# Designing a minibinder against a DUF1491 family protein

The target is a DUF1491 family protein from Alphaproteobacteria.

Target sequence: MGLTTSFWLDALKWRAESAFAALYVIRRGDETAGAVLVKVVKPSGECVLYVPQRDETGERLWVVWKTAADEAEIDAYCERRAEDDPDLWIIAIEDREGRHFLEEPVEEV

Starting binder: QSLAEMLADALFALKGNLRQLQSLLEEATDPGIRAEIEEAIAEAQRRIENGGYNPAVAMEFHERYQRLDALV

Predicted complex (target, then binder):
């Protein structure tokens, strides 16, 4: 809540890179308050998209978008969201174990 | 870990480093730094295409990316 989006992303990047995962920005959004979509890719080609939601108390939580979606479906969704929201960040994490490195609650489907 | 698994892991890492360098190039403004990033991209692409990768190469590009990232 008190962190800018860019600062929060820097912390995520540090965590991922410290574990030898590759984090990169697919699309830059608003540095202060832009929402973030997090795509995680495994060597197998398995791909998961984490989408932010708010719980009843207003705290951020992450949800997996459409289970069993392939990367093409995920990318198409991200492009549609980007068309509707100029402030949106889209980032990728490539990790052998498929880790997302998010420290907020993650809801699994 | 078998040799094949080590090379597959190195390829995966090198491809990730390539995408990191490509993303970094979009942010870089200094011509000298841009040229260094472009050179790193070209070299990573050649190694991926020609099979010139192993764990040491992947580590080299990991460190190279971090160095360039700090300059941007």
């Amino acid at each position: 809540m008190g962190l800018t989006t860019s600062f929060w992303l820097d912390a995520l990047k540090w965590r991922a890179e410290s574990a030898f995962a590759a984090l990169y920005v697919i699309r830059r959004g608003d540095e202060t308050a832009g929402a973030v979509l997090v795509k995680v890719v495994k060597p197998s080609g398995e791909c998961v998209l984490y989408v932010p939601q708010r719980d009843e108390t207003g705290e951020r939580l992450w949800v997996v978008w459409k289970t069993a979606a392939d990367e093409a479906e995920i990318d198409a969704y991200c492009e549609r969201r980007a068309e509707d929201d100029p402030d949106l960040w889209i980032i990728a994490i490539e990790d052998r174990e498929g880790r997302h490195f998010l420290e907020e609650p993650v809801e699994e489907v | 870990q078998s040799l094949a698994e080590m090379l597959a892991d190195a390829l995966f890492a090198l491809k990730g480093n390539l995408r990191q360098l490509q993303s970094l190039l979009e942010e870089a403004t200094d011509p000298g730094i841009r040229a260094e990033i472009e050179e790193a991209i070209a070299e990573a692409q050649r190694r991926i295409e020609n099979g010139g990768y192993n764990p040491a190469v992947a580590m080299e590009f990991h460190e190279r990316y971090q160095r360039l990232d700090a300059l941007v």

Every structure and binding outcome here is computed rather than measured.

## 1. F12L and R19K

Problem: What happens when binder helix 1 takes F12L and R19K?

Solution: The pair is predicted to diminish binding sharply, and no reliable pose emerges. Binder F12 had rested against target K42, P43 and E94 through R96, while R19 lay on target Y24 and formed a salt bridge with E94. Leucine lacks the flat ring, and lysine keeps the charge without the broad guanidinium group. Either loss could matter.

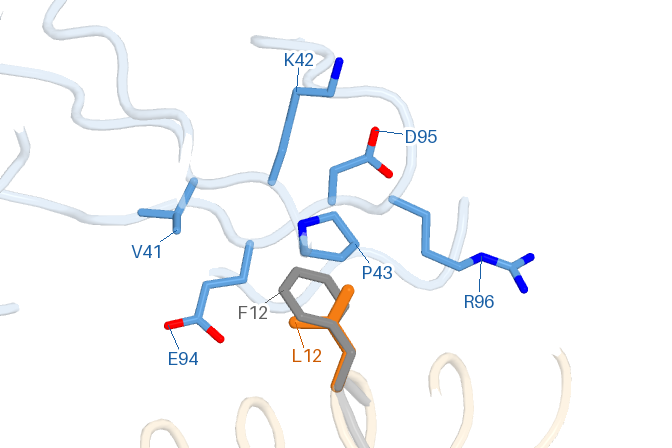
F12L overlaid on the earlier pose near target K42, P43 and E94 to R96, with the old side chain gray, the new one orange and target residues blue. The close-ups each come from a single predicted structure, whose polar contacts are dashed; only those that persist from model to model count as bonds in the text.

## 2. E27D and Q66R

Problem: How does the binder fare with E27D in helix 1 and Q66R in helix 3?

Solution: This variant is superior by the score and becomes the incumbent. The shorter D27 keeps the salt bridge to target R28. Whereas Q66 only grazed target E17, R66 lies against both W14 and E17, plausibly suiting an aromatic and an acidic neighbour. Binder F12 loses contact with target R96. The gain cannot be assigned to either substitution alone.

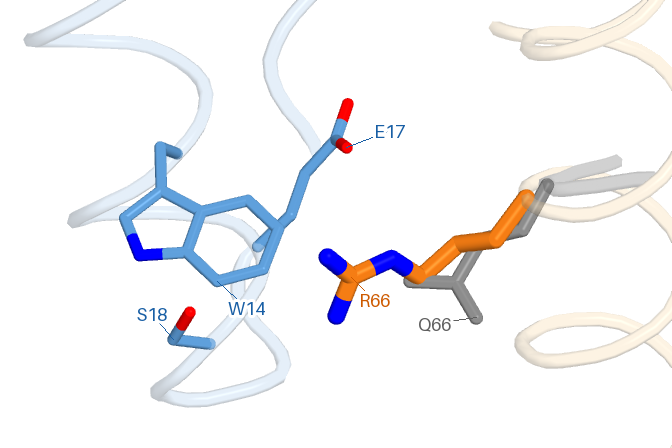
Q66R beside target W14, E17 and S18.

## 3. K15R and Q20H

Problem: Does helix 1 accept K15R together with Q20H?

Solution: Binding is far less likely, by the model, which cannot place the variant with confidence. Binder K15 had only brushed target E94, but Q20 touched A22 and hydrogen-bonded to E17 and the L23 backbone. A rigid histidine may not reproduce that geometry, though K15R could also contribute.

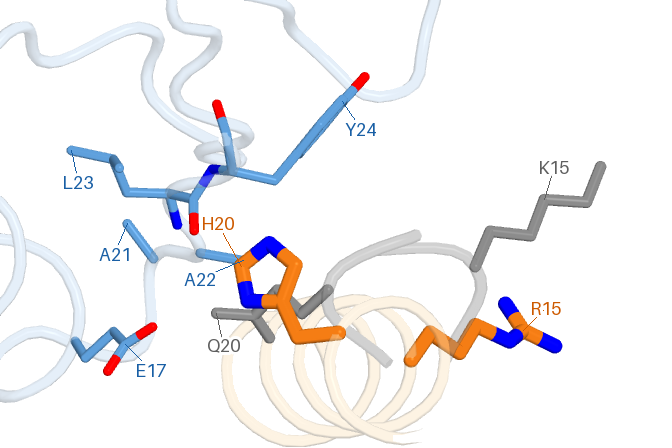
Q20H, from the variant also carrying K15R, near target E17 and A21 to Y24.

## 4. S23F and H62I

Problem: What follows from S23F in helix 1 and H62I in helix 3?

Solution: Affinity is expected to fall steeply, with no dependable pose. The binder's small S23 sat lightly against target Y24 and V25, where phenylalanine may not fit. Binder H62 lay on target E17 and F20, and a branched isoleucine may cover them less well than a ring.

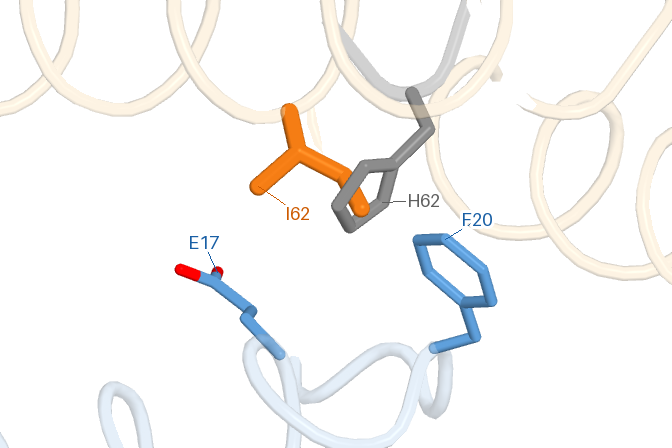
H62I beside target E17 and F20.

## 5. D69N

Problem: What does neutralizing an acid in helix 3, through D69N, do?

Solution: It is predicted to destabilize the complex greatly. Binder D69 formed a salt bridge with target K13, which N69 hardly reaches. Since the side chains are nearly the same size, the charge is probably what counts, its attraction to K13 outweighing any repulsion from nearby target E17.

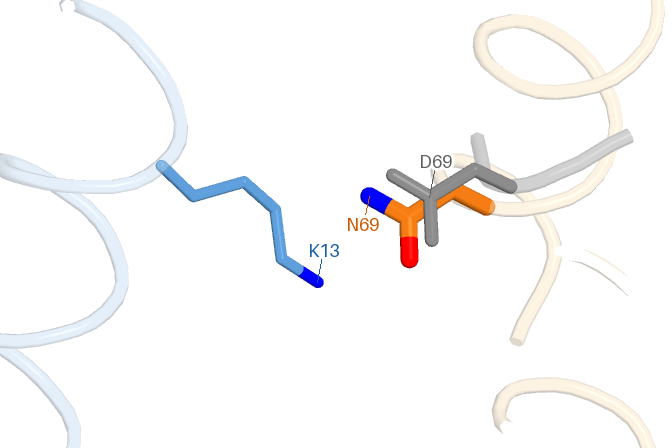
D69N beside target K13.

## 6. A13M and Q22E

Problem: How do A13M and Q22E, both in helix 1, affect the design?

Solution: Together they are predicted to boost binding, and both are carried forward. Binder A13 had no lasting target contact, whereas M13 reaches target F20, a natural partner for a flexible hydrophobic chain. Binder Q20 also gains contact with target Y24. Position 22 stays clear of the target before and after, so methionine offers the more visible explanation, though it is not tested alone.

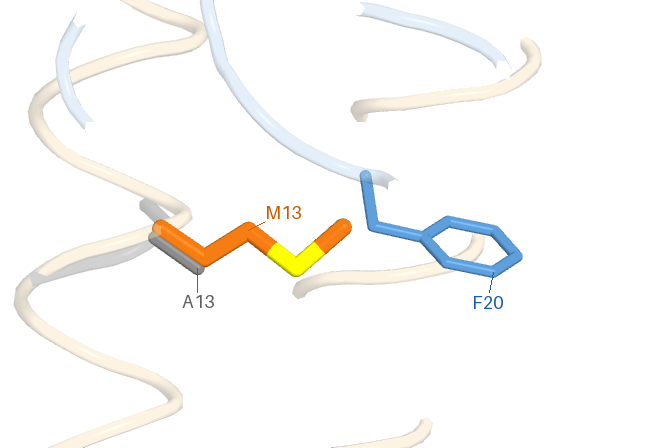
A13M beside target F20.

## 7. R19F and D27A

Problem: Can helix 1 trade two charges for nonpolar groups, with R19F and D27A?

Solution: The variant is far inferior by the score, and its placement is uncertain. Binder R19 had paired with target E94, and binder D27 with target R28. Phenylalanine might still lie against target Y24, but neither replacement can form a salt bridge, which probably explains the drop.

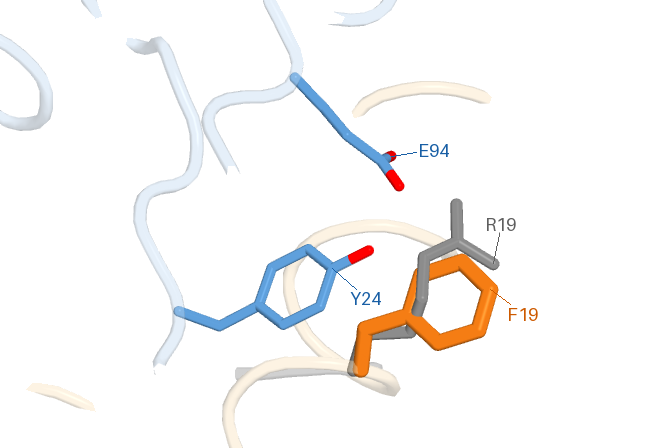
R19F beside target Y24 and E94.

## 8. F12M

Problem: What is the effect of F12M alone in helix 1?

Solution: It is expected to reduce affinity severely, and no trustworthy pose remains. Binder F12 nestled among target K42, P43, E94, D95 and R96. Methionine is also hydrophobic, so greasiness appears insufficient. The site probably favors a flat, rigid ring against the proline and the carbon stretches of its charged neighbours.

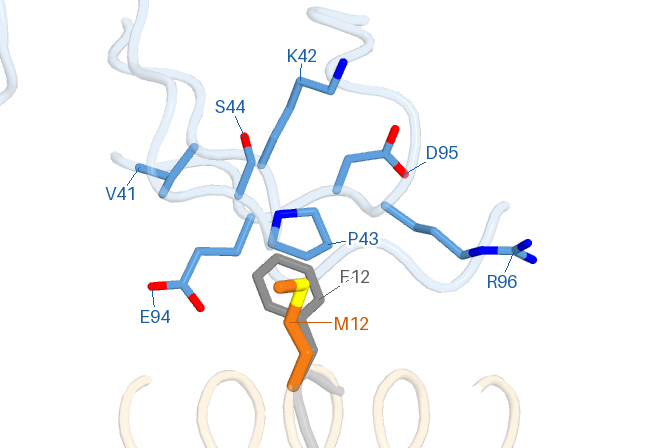
F12M overlaid on the earlier pose near target V41 to S44 and E94 to R96.

## 9. F12N and R66H

Problem: Where does combining F12N in helix 1 with R66H in helix 3 lead?

Solution: The model finds this variant much less likely to bind and settles on no firm pose. Small, polar asparagine gives up the ring that lay between target P43 and R96. In the incumbent, binder R66 only skims target W14, E17 and S18, so F12N is the likelier cause, though the effects are not separated.

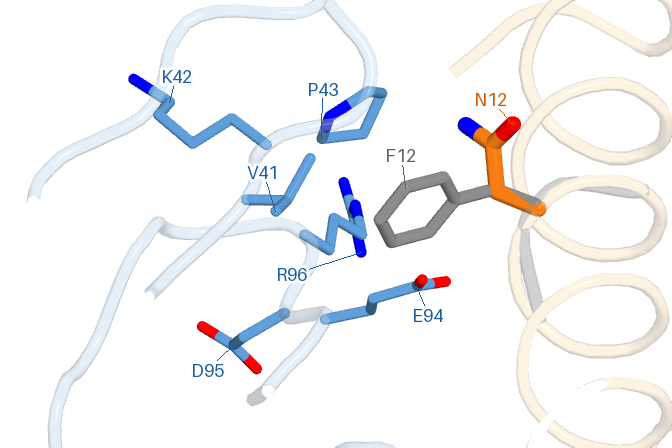
F12N overlaid on the earlier pose near target V41 to P43 and E94 to R96.

## 10. Q1W and R19L

Problem: What comes of Q1W at the binder's N terminus and R19L in helix 1?

Solution: A large loss of binding is predicted, along with a different pose. Binder Q1 had grazed target R96, and R19 had engaged Y24 and E94. Now W1 lies on target R54, and L19 on target Y77, R80 and R81. Losing the salt bridge may loosen the original arrangement, and the new contacts evidently do not compensate.

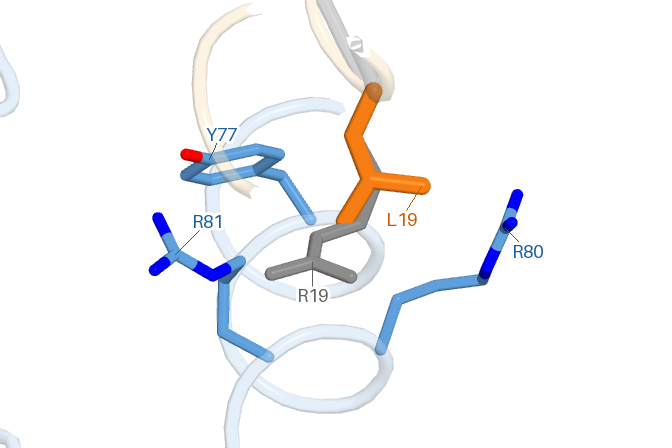
R19L near target Y77, R80 and R81, with the old binder overlaid on the new pose.

## 11. Q20E and D69E

Problem: How does the design respond to Q20E in helix 1 and D69E in helix 3?

Solution: The pair is predicted to destabilize the complex badly, leaving no credible pose. Binder Q20 hydrogen-bonded to target E17 and the L23 backbone; glutamate cannot donate such bonds and would face another acid. D69E keeps its charge, but the added length may disturb the pairing with target K13.

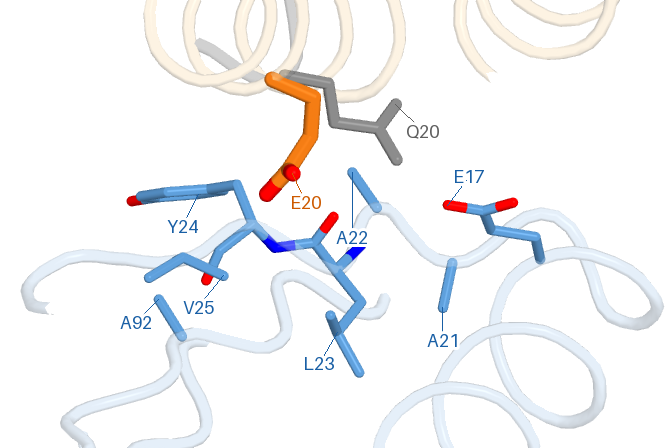
Q20E overlaid on the earlier pose near target E17, A21 to V25 and A92.

## 12. F12R and Y65I

Problem: What if helix 1 takes F12R and helix 3 takes Y65I?

Solution: Expected affinity drops a long way, and the model cannot dock the variant reliably. Arginine at binder position 12 might seek target E94 and D95, but it would also meet K42 and R96 and lacks the ring. Isoleucine meanwhile removes the hydroxyl that bonded binder Y65 to target K13.

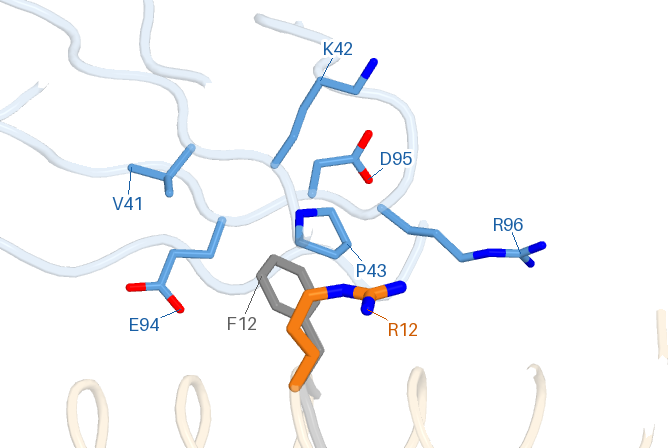
F12R overlaid on the earlier pose near target V41 to P43 and E94 to R96.

## 13. R19L and R66K

Problem: How does R19L in helix 1 fare when paired with R66K in helix 3?

Solution: By the score, this variant is greatly inferior. Binder L19 still touches target Y24 but loses E94, and binder Q20 slips off Y24. K66 gives up the light contact R66 had with target W14, E17 and S18. The missing salt bridge is the likelier cost, suggesting that packing on Y24 is not enough.

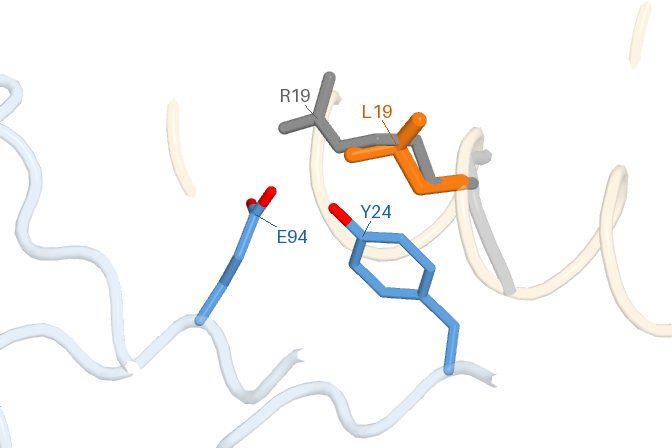
R19L beside target Y24 and E94.

## 14. D27Y

Problem: What changes when D27Y puts an aromatic ring in helix 1?

Solution: The substitution is predicted to diminish binding. Binder Y27 lies against target R28, but the salt bridge made by D27 is gone. Although aromatic rings often stack well with arginine, this site seems to prefer an opposite charge.

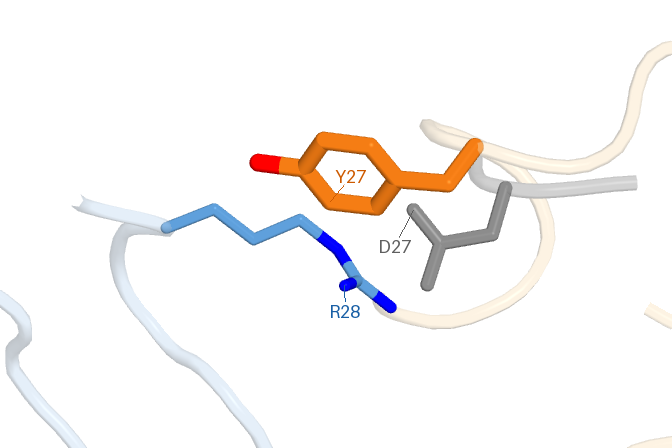
D27Y beside target R28.

## 15. R19S and H62W

Problem: What results from R19S in helix 1 with H62W in helix 3?

Solution: The variant is far less likely to bind, by the model, and has no convincing pose. Serine is short and uncharged, unable to replace binder R19 on target Y24 and E94. Tryptophan enlarges the ring facing target E17 and F20. This pair alone cannot reveal what each contributes.

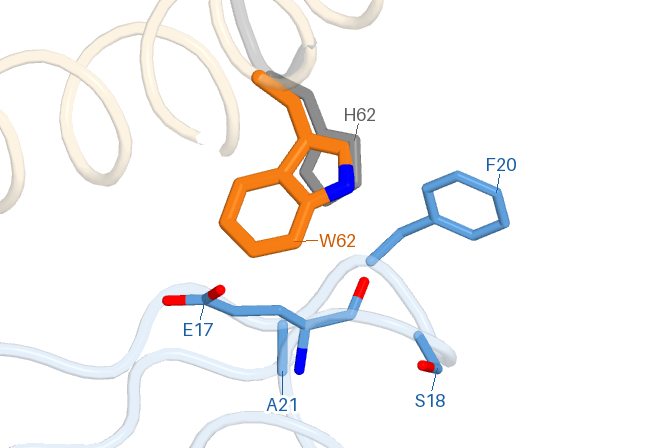
H62W overlaid on the earlier pose near target E17, S18, F20 and A21.

## 16. Q20I

Problem: Is helix 1 better or worse off with Q20I?

Solution: Predicted binding is much worse, and the pose becomes unreliable. Binder Q20 touched target A22 and Y24 while hydrogen-bonding to E17 and the L23 backbone. Isoleucine could offer packing but no side-chain hydrogen bonds. Taken with the histidine and glutamate variants, this suggests a need for a flexible, neutral donor.

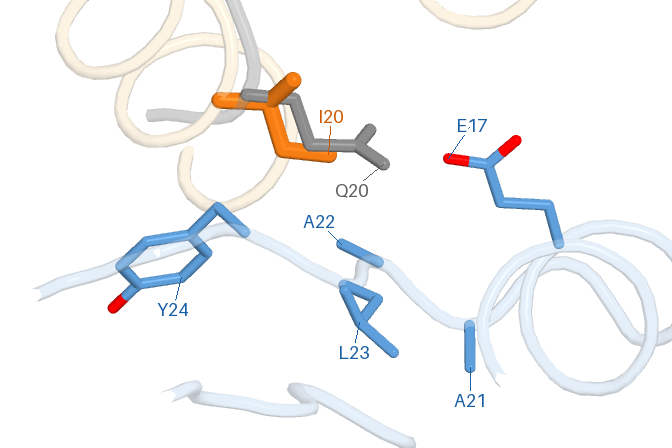
Q20I near target E17 and A21 to Y24.

## 17. H62W

Problem: What does H62W in helix 3 do by itself?

Solution: It is expected to enhance affinity, and the variant becomes the incumbent. Binder W62 keeps histidine's contacts with target E17 and F20 and extends to A21. The broader ring probably covers this patch better, even though binder Q20 loses its L23 backbone bond and its contact with Y24. In hindsight, R19S is the likely source of the loss in variant 15.

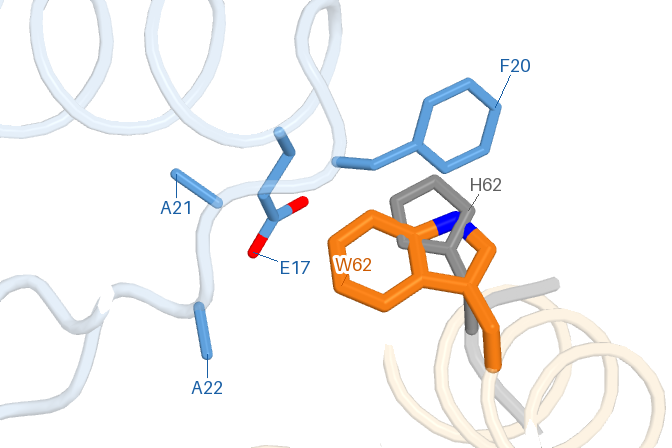
H62W beside target E17, F20, A21 and A22.

## 18. D9N and R19I

Problem: How does helix 1 respond to D9N and R19I?

Solution: A major destabilization of the complex is predicted, with no secure pose. Binder D9 had formed a salt bridge with target R96. R19 had formed one with target E94, and in the incumbent it also hydrogen-bonds to Y24. Both charges vanish together, so their separate costs are unknown.

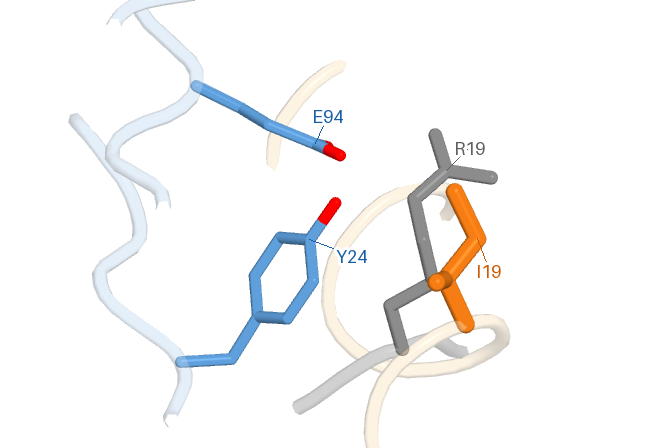
R19I beside target Y24 and E94.

## What the predictions favor

The best design is variant 17, which carries A13M, Q22E, E27D, H62W and Q66R. It is far superior to the start by the score, and its interface is modelled with confidence.

Final binder: QSLAEMLADALFMLKGNLRQLESLLEDATDPGIRAEIEEAIAEAQRRIENGGYNPAVAMEFWERYRRLDALV

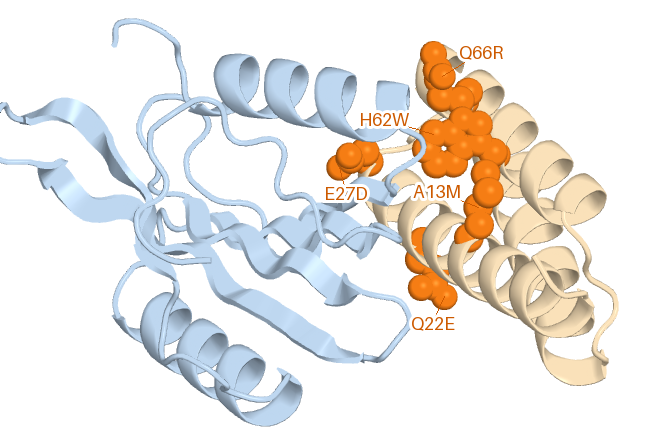
The final complex, with the target pale blue, the binder pale orange and side chains that differ from the start as orange spheres.

On binder helix 1, the predictions favor F12 against target K42, P43 and E94 to R96, R19 on Y24 and E94, and the neutral Q20 bonding to E17. An acid at binder position 27 suits target R28. Binder D9 pairs with target R96 and S23 bonds to the V25 backbone, though neither is tested alone.

On helix 3, they favor a large aromatic at position 62 over target E17, F20 and A21, and D69 opposite target K13. Binder M59 adds packing on F20, and Y65 hydrogen-bonds to E17. M13 and R66 arrive in favorable pairs but are not among the final design's main contacts.

The changes to avoid are removing the ring at binder position 12, replacing R19 or Q20, and neutralizing the acids at 27 and 69. Even substitutions that look conservative can carry a large predicted cost against this target.